Learning what a Nudix hydrolase surface asks of a small binder

The target is a Nudix hydrolase domain-containing protein from Bacillales, possibly one domain of a longer chain.

Target sequence: MNRVVYRTDYYVVEENGQKEIVVMDQIPESAAVVAVHQGCLLLVCQHREAVDEITWELPGGTVKPGEERKLAVKRELEEEAGVLCKDLSYMGSAYPMASLANRNVHFYFTDDLKVSGRQESNQDEDEDVRAVWVPLRDVYRKIKEGGRMDAMVGHGLLLSKLYGFLAID

Starting binder, a minibinder of 63 residues: LRDRLTNAEADEAYDILFIFAEAVEEGNDPELFAEARRRLAKLPPDAALFVLQSYGKWLRGRQ

A model of the two together, with the target as the first chain:
């Protein structure tokens, strides 16, 4: 029997019968995209307070109430990176941290896109959110060398290879 | 403004945006622009405004 410990408009923090904390997001659905252009992967860099560091993540975000998941992806690509896309291929979903929260992530792949270029408004600020195109080989090397990226980057890349959208090697 | 669109309106809006961008990349292809404008004219005002604002933003990002 779960006990409510804390409540906001966005989530509820509960304690279960084992005295474990669980976070129940009101909107648990999110989507992320592996977007590839000319051998480069689109990543978003932003500061995450929980780890106090600039993270490298797939573009994406919460699927708004009533919003179709693929339209959420198109919205996030346009807003975060000025990227327009035509077709998206679904690659399944995953739980980022099922031991703590009910959030899930739906993964898409695209290389059918139009790039406007990167927004350069505040790249020198510690708190900047910015889009960066990174050669796939550099992303793979960073992961292999034990470099830290948001775990969804590695998972999305694995799915892309398994579906045949990216070369295995 | 985007939040005001239905899924159907947003789907069409993103399709139209993609065609505008394709027309630009194909050397300002008049047939692609004409297709995009024709479909834009059928959208409700909020969706049409979203397309125009987003297209303008996309164009500025290329400069």
């Amino acid at each position: 029997m779960n006990r409510v410990v804390y409540r906001t408009d966005y989530y509820v923090v509960e304690e279960n019968g084992q005295k474990e904390i669980v976070v129940m997001d009101q909107i648990p659905e999110s989507a992320a995209v592996v977007a590839v252009h000319q051998g480069c992967l689109l990543l978003v860099c932003q500061h995450r307070e929980a780890v106090d560091e600039i993270t490298w993540e797939l573009p994406g975000g919460t699927v708004k109430p009533g919003e179709e998941r693929k339209l959420a992806v198109k919205r996030e690509l346009e807003e975060e990176a000025g990227v327009l896309c035509k077709d998206l291929s679904y690659m399944g979903s995953a739980y980022p941290m099922a031991s703590l929260a009910n959030r899930n992530v739906h993964f898409y792949f695209t290389d059918d896109l139009k790039v406007s270029g990167r927004q350069e408004s505040n790249q020198d600020e510690d708190e900047d959110v910015r889009a960066v195109w990174v050669p796939l080989r550099d992303v793979y090397r960073k992961i292999k060398e034990g470099g830290r990226m948001d775990a969804m980057v590695g998972h999305g890349l694995l799915l892309s290879k398994l579906y045949g959208f990216l070369a295995i090697d | 403004l985007r939040d005001r669109l239905t899924n159907a309106e947003a789907d069409e809006a993103y399709d139209i945006l993609f065609i505008f961008a394709e027309a630009v990349e194909e050397g300002n292809d008049p047939e692609l622009f004409a297709e995009a404008r024709r479909r834009l004219a059928k959208l409700p005002p909020d969706a049409a405004l979203f397309v125009l604002q987003s297209y303008g933003k996309w164009l500025r990002g290329r400069q």

Every structure and every binding outcome described here is computed, not measured, and should be read as a prediction rather than a laboratory result.

1. Q: Tell me whether L17->Y with E25->S leaves the binder binding the target better or worse than the reference, which here is the starting binder. Both residues sit on the binder's helix 1. L17 packs against the target's L84, while E25 packs on the target's K114 and forms a salt bridge with it.
A: Much worse, by prediction, so the reference stays as it is. The model settles on no reliable placement for Y17 or S25, so new contacts cannot be read. One plausible reason is that serine has no charge with which to replace E25's salt bridge to K114, but the two replacements are not separated.

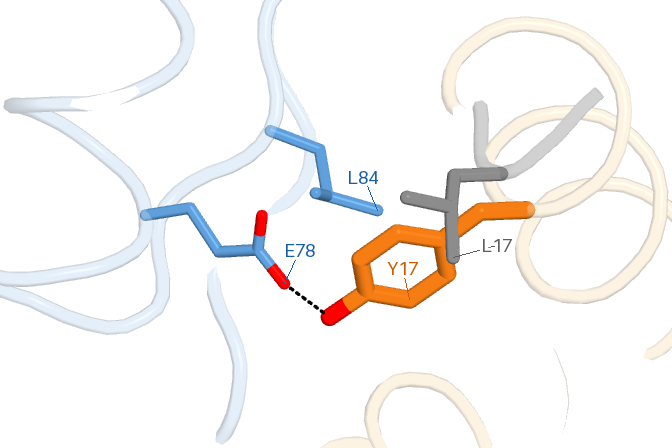
Close-up of L17->Y, with the old side chain gray, the new one orange, and target residues E78 and L84 blue. The close-ups each come from a single predicted structure, whose polar contacts are dashed; the text counts only contacts that most of the models share.

2. Q: Does Y14->F combined with K57->L strengthen how the binder holds onto the target? Y14, on helix 1, packs on the target's K74 and R75. K57, on helix 3, makes a salt bridge with the target's E78.
A: No, binding is predicted to get weaker, and the reference is unchanged. F14 keeps both of the old contacts and adds the target's L71, whereas L57 has no lasting contact with the target. The loss of the K57 salt bridge is the likelier cause, since leucine cannot pair with an acid, though the mutant does not test it alone.

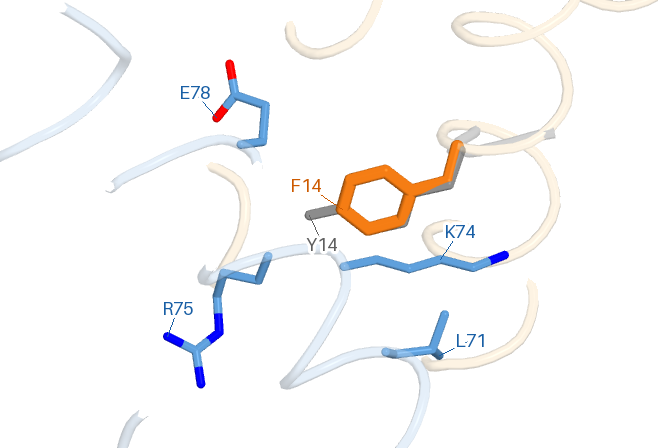
Close-up of Y14->F, with target residues L71, K74, R75 and E78 drawn.

3. Q: I would appreciate it if you could let me know whether the L17->I, E22->I and R62->S substitutions, made together, tend to improve or spoil binding to the target. On helix 1, L17 packs on the target's L84 and E22 on its K114. On helix 3, R62 packs on the target's S116 and shares a backbone-to-backbone H-bond with it.
A: They are predicted to spoil it badly, and the reference stands. I17 still packs on L84, but I22 only grazes K114, and S62 makes just slight contact with S116 and G117, without the backbone H-bond. The binder's D15 gains a salt bridge with the target's K86, which evidently does not compensate. Thinner contact at positions 22 and 62 may be the reason.

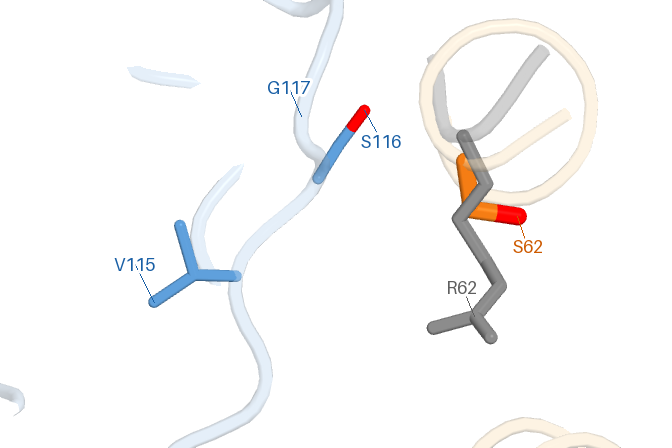
Close-up of R62->S, with target residues V115, S116 and G117 drawn.

4. Q: Predict the outcome of D3->R, E22->R and R62->A on complex formation with the target. D3, in the loop before helix 1, forms a salt bridge with the target's K64. E22 packs on K114, and R62 has the packing and backbone H-bond with S116 already described.
A: Complex formation is predicted to be strongly disfavoured, so none of the three is kept. R3 finds no stable partner, R22 still packs on K114, and A62 only brushes S116 and G117. The neighbouring R2 also loses its contacts with the target's E67 and R75. A likely factor is charge: arginine at position 3 cannot pair with the positive K64.

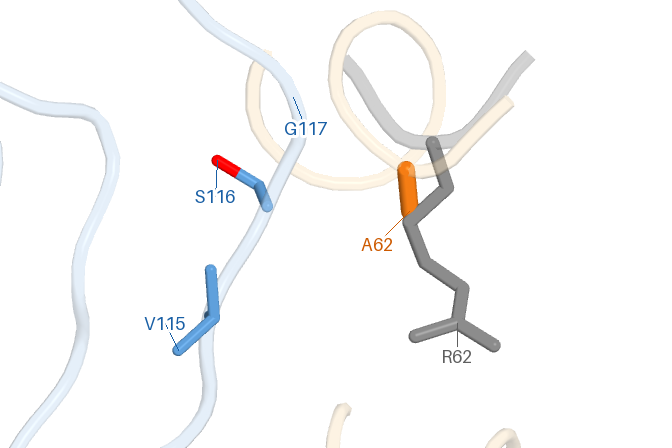
Close-up of R62->A, with target residues V115, S116 and G117 drawn.

5. Q: Evaluate N7->T with E22->V: better binder, worse binder, or equivalent? N7, on helix 1, uses its side chain to H-bond to the target's backbone at G66 and E68, and packs on E67, E68 and L71. E22 packs on K114.
A: Worse binder, by a large predicted margin, and the reference is retained. Neither new residue has a trustworthy modelled position. Threonine lacks asparagine's amide group, so losing the backbone H-bonds is a reasonable explanation, but the share due to E22->V is unknown.

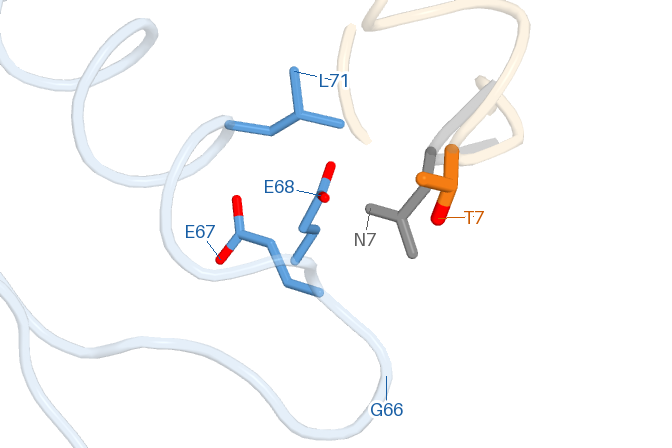
Close-up of N7->T, with target residues G66, E67, E68 and L71 drawn.

6. Q: Tell me whether R2->E, N7->M and F18->L leave the binder binding the target better or worse than the reference. R2, in the loop, has a salt bridge with the target's E67 but also packs on R75, a like charge. N7 makes its H-bonds to the backbone of G66 and E68. F18, on helix 1, packs on the target's L84, C85, K86, D112, L113 and K114.
A: Much worse, the model predicts, and nothing is carried forward. The complex is not placed with confidence, so the new contacts stay unknown. Glutamate at position 2 would bring a negative charge towards E67, and that may contribute, alongside whatever the other two replacements cost.

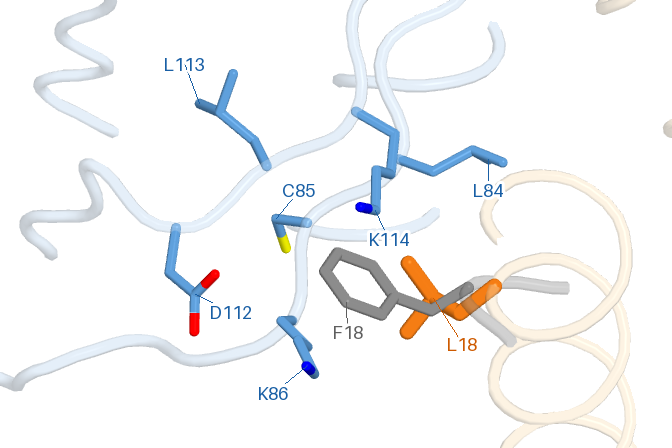
Close-up of F18->L, with target residues L84, C85, K86, D112, L113 and K114 drawn.

7. Q: Does D15->M together with F18->L strengthen how the binder holds onto the target? D15, on helix 1, sits near the target's K74 with little real contact. F18 has the broad packing listed in the previous question.
A: No, predicted binding gets much weaker, and the reference remains. Again the model offers no dependable arrangement for either new side chain. Leucine is smaller than phenylalanine and has no aromatic ring, so it may fill this broad contact area poorly, though D15->M could also matter.

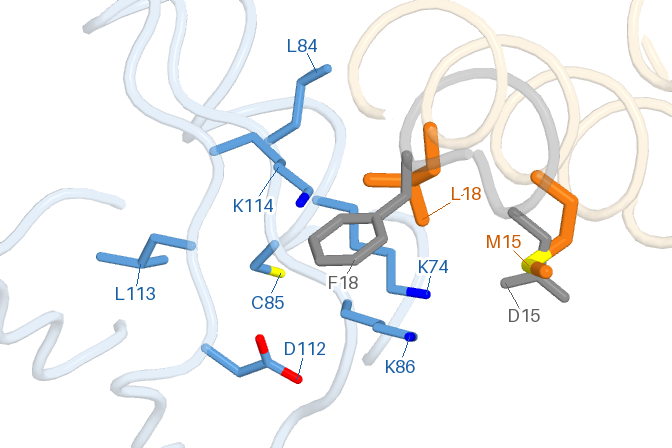
Close-up of F18->L and D15->M, with target residues K74, L84, C85, K86, D112, L113 and K114 drawn.

8. Q: I would appreciate it if you could let me know whether the R2->Y and F18->Y substitutions tend to improve or spoil binding to the target. R2 pairs with E67 and lies against the like-charged R75. F18 packs across L84, C85, K86, D112, L113 and K114.
A: They are predicted to improve it, and both are carried into the new reference. Y2 H-bonds to E67 and packs on E67 and R75. Y18 keeps most of the old packing, gives up L84, and gains an H-bond to D112. D11 stops packing on the target's L71. Tyrosine offers both a ring and a polar hydroxyl, which may suit these mixed surfaces, but the pair is not separated.

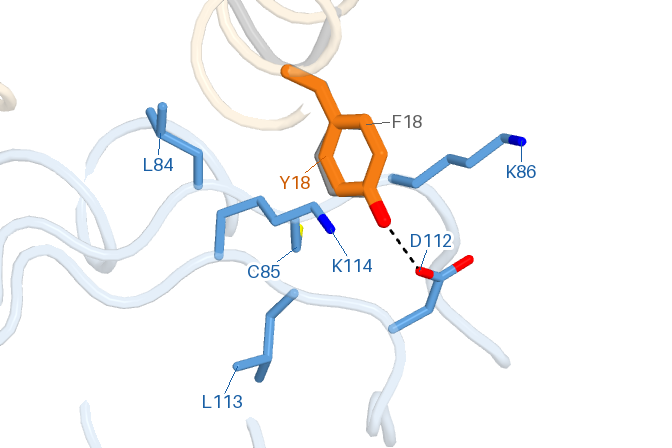
Close-up of F18->Y, with target residues L84, C85, K86, D112, L113 and K114 drawn.

9. Q: Predict the outcome of Y2->L, D3->V and D11->H on complex formation with the target. In the reference, Y2 H-bonds to E67 and packs on E67 and R75, D3 has its salt bridge with K64, and D11, on helix 1, lies only loosely near L71 and K74.
A: Complex formation is predicted to be disfavoured, and the reference keeps its tyrosine and both aspartates. L2 packs on R75 alone, and V3 has no enduring contact. H11 does gain an H-bond to E68 and packing on L71, while Y14 exchanges R75 for L71. The likely reason is that two nonpolar side chains replace polar links to E67 and K64.

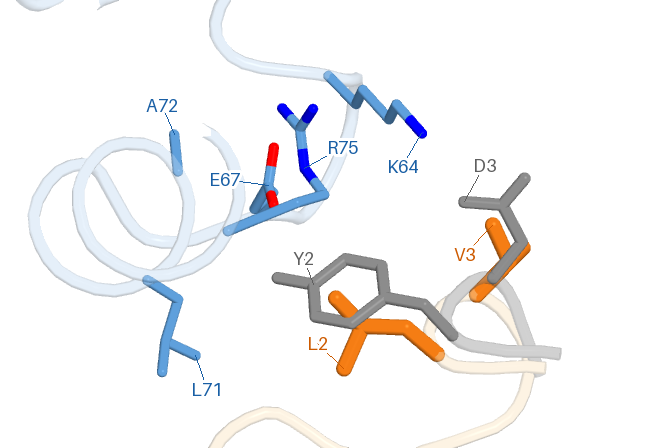
Close-up of Y2->L and D3->V, with target residues K64, E67, L71, A72 and R75 drawn.

10. Q: Evaluate D11->T, L17->I and Y18->F: better binder, worse binder, or equivalent? D11 has only loose contact with L71 and K74, L17 packs on L84, and Y18 packs on C85, K86, D112, L113 and K114 with an H-bond to D112.
A: Equivalent, as far as the model can tell, so the reference is left alone. T11 stays loosely placed near E68 and L71, and I17 still packs on L84. F18 loses the H-bond but packs on L84 again. Y14 gains L71, while W58 on helix 3 loses V115. These gains and losses may roughly cancel.

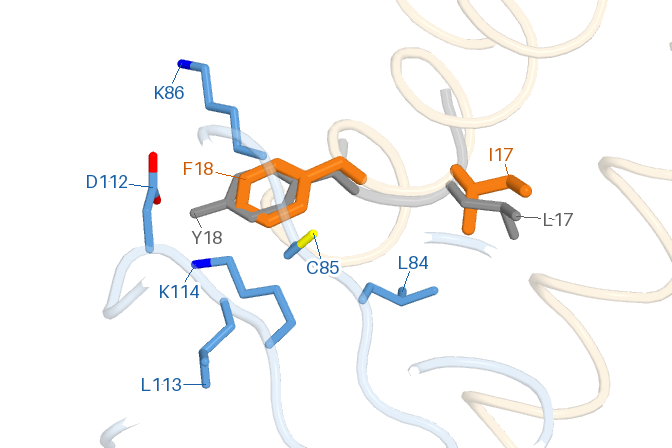
Close-up of Y18->F and L17->I, with target residues L84, C85, K86, D112, L113 and K114 drawn.

11. Q: Tell me whether S54->H and R62->H leave the binder binding the target better or worse than the reference. Both lie on helix 3. S54 is close to E78 without firm contact, and R62 packs on S116 with a backbone H-bond to it.
A: Neither; predicted binding looks about equal, and the reference continues. H54 H-bonds to E78 and packs on it, while H62 has only faint contact with V115 and S116. D11 gains a salt bridge with K74, and Y14 an H-bond to E78. New polar contacts around E78 may offset the loss at S116.

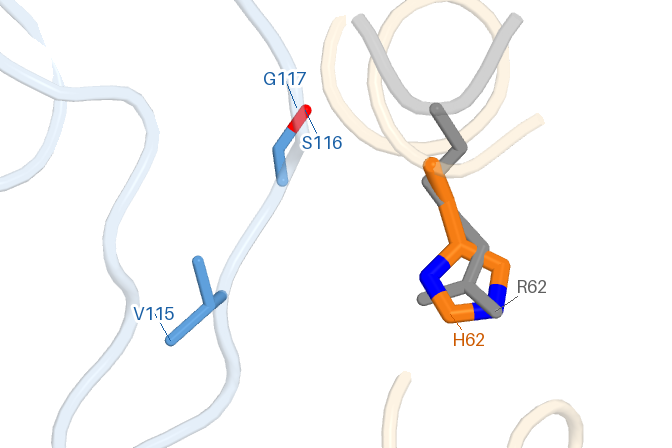
Close-up of R62->H, with target residues V115, S116 and G117 drawn.

12. Q: Does Y2->E with R62->N strengthen how the binder holds onto the target? Y2 H-bonds to E67 and packs on E67 and R75, and R62 holds S116 as before.
A: No, binding is predicted to become much weaker, and both replacements are dropped. E2 forms a salt bridge with R75 but sits near the like-charged E67. N62 makes only marginal contact with V115, S116 and G117. Repulsion from E67 probably undercuts the new salt bridge, though the change at 62 may add to the loss.

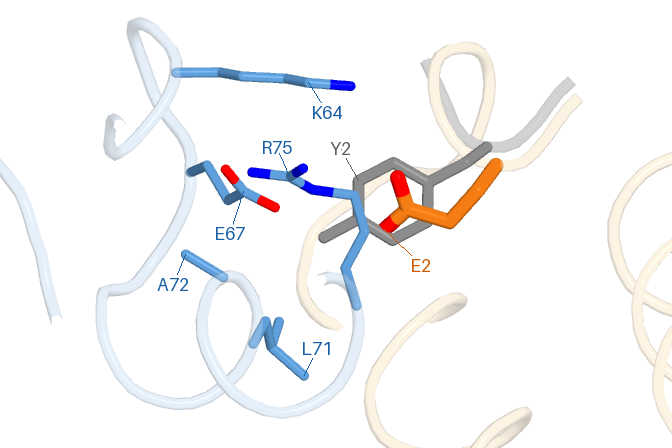
Close-up of Y2->E, with target residues K64, E67, L71, A72 and R75 drawn.

13. Q: I would appreciate it if you could let me know whether the N7->S, W58->S and R62->K substitutions tend to improve or spoil binding to the target. N7 H-bonds to the backbone of G66 and E68 and packs on E67, E68 and L71. W58 packs on L84, V115 and S116, and R62 on S116, with its backbone H-bond.
A: They are predicted to spoil it severely, and the reference holds. S7 keeps only packing on E68, S58 little more than a touch of S116, and K62 a touch of G117. D11 gains a salt bridge with K74 and Y18 packs on L84, yet neither rescues the mutant. Serine is much smaller than tryptophan, so lost packing is a likely contributor.

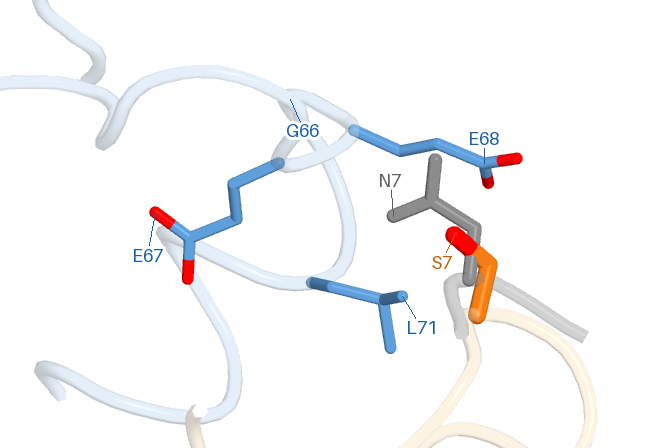
Close-up of N7->S, with target residues G66, E67, E68 and L71 drawn.

14. Q: Predict the outcome of S54->R, Y55->F and G61->A on complex formation with the target. All three are on helix 3. S54 lies near E78, Y55 has no steady contact with the target, and G61 shares a backbone-to-backbone H-bond with the target's R118.
A: Complex formation is predicted to be favoured, and all three join the reference. R54 packs on E78 and forms a salt bridge with it. F55 still touches nothing consistently, and A61 loses the H-bond, keeping slight contact with S116. D11 gains a salt bridge with K74, and Y14 packs on E78. Opposite charges meeting at E78 may explain the gain, but the three replacements are untested singly.

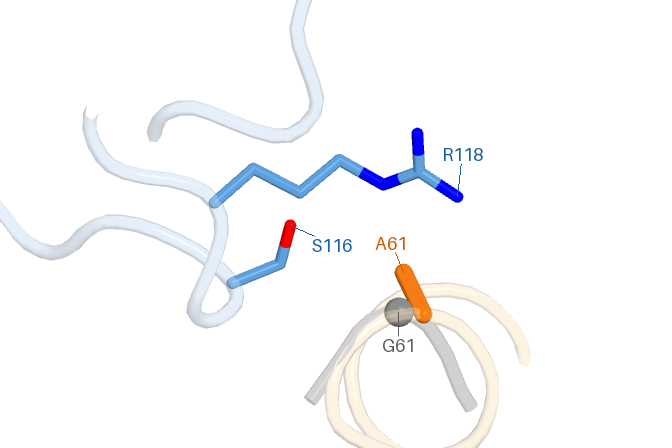
Close-up of G61->A, with target residues S116 and R118 drawn.

15. Q: Evaluate D11->T, L17->M and L49->E: better binder, worse binder, or equivalent? D11 now has a salt bridge with K74, L17 packs on L84, and L49, on helix 3, has no steady contact with the target.
A: Better binder, by prediction, and all three are carried forward. T11 is only loosely near E68 and L71, M17 still packs on L84, and E49 remains without a lasting contact. Elsewhere, N7 packs on E67 and W58 on G82 and K114, while K57 loses its salt bridge with E78. Two salt bridges go, so the contacts do not fully explain the gain; wider packing by W58 may help.

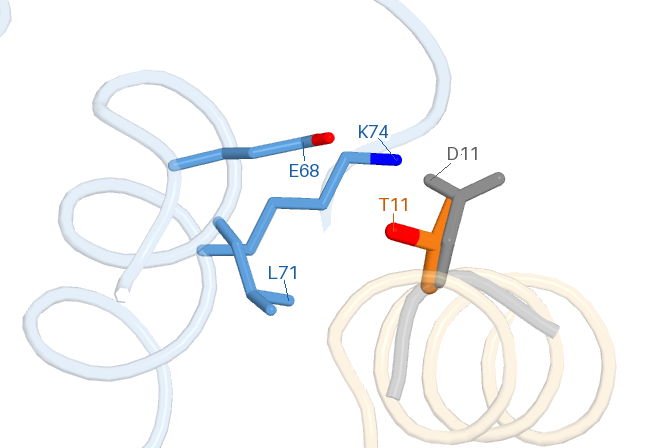
Close-up of D11->T, with target residues E68, L71 and K74 drawn.

16. Q: Tell me whether Y2->K, E22->L and A61->V leave the binder binding the target better or worse than the reference. Y2 H-bonds to E67 and packs on E67, L71 and R75. E22 packs on K114, and A61 barely reaches S116 and R118.
A: Worse, according to the prediction, and the reference is not changed. K2 packs on R75 but lies near two like charges, K64 and R75. L22 still packs on K114, and V61 now packs on S116. D3 loses its salt bridge with K64. Crowding positive charge into this patch is the likely problem, although E22->L may also play a part.

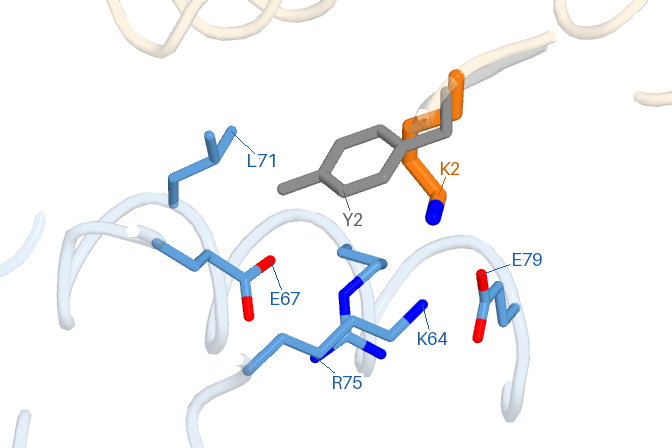
Close-up of Y2->K, with target residues K64, E67, L71, R75 and E79 drawn.

The best design overall is therefore the reference formed in question 15. It differs from the starting binder by R2->Y, D11->T, L17->M, F18->Y, L49->E, S54->R, Y55->F and G61->A, and is predicted to bind far better than that start.

Final binder: LYDRLTNAEATEAYDIMYIFAEAVEEGNDPELFAEARRRLAKLPPDAAEFVLQRFGKWLRARQ

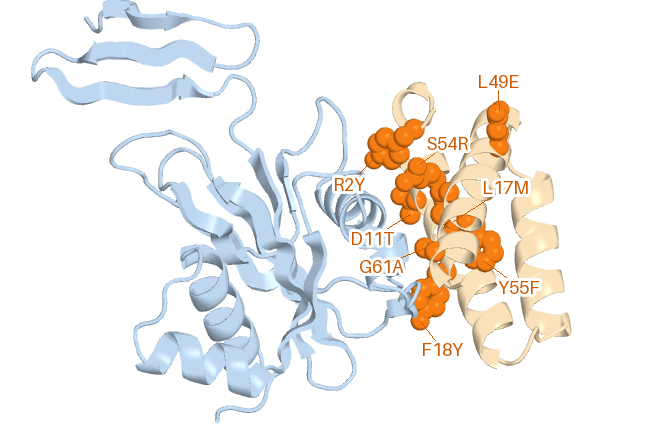
The whole final complex, with the target pale blue, the binder pale orange, and the side chains that differ from the start shown as orange spheres.

Q: What does this target want from a binder?
A: The predictions favor a tyrosine at position 2, where it meets E67 and R75; leucine, lysine and glutamate there all appear in weaker mutants. They favor an acid at 3, facing K64, and asparagine at 7, whose side chain reaches the target's backbone; threonine, methionine and serine all coincide with large losses. Position 18 favors an aromatic ring: tyrosine and phenylalanine look similar, while leucine does poorly. Position 17 accepts leucine, isoleucine or methionine against L84, and tryptophan at 58 looks worth keeping for its broad packing. Near E78, a positive side chain at 54 is promising. Glutamates at 22 and 25 suit K114, though neither is tested alone. Arginine at 62 is a cautious choice, since histidine there comes out about equal in company with S54->H. What to avoid is like charge near E67, K64 or R75, and small side chains where asparagine 7 or tryptophan 58 does its work. Most replacements come in groups, so these remain leanings, not rules.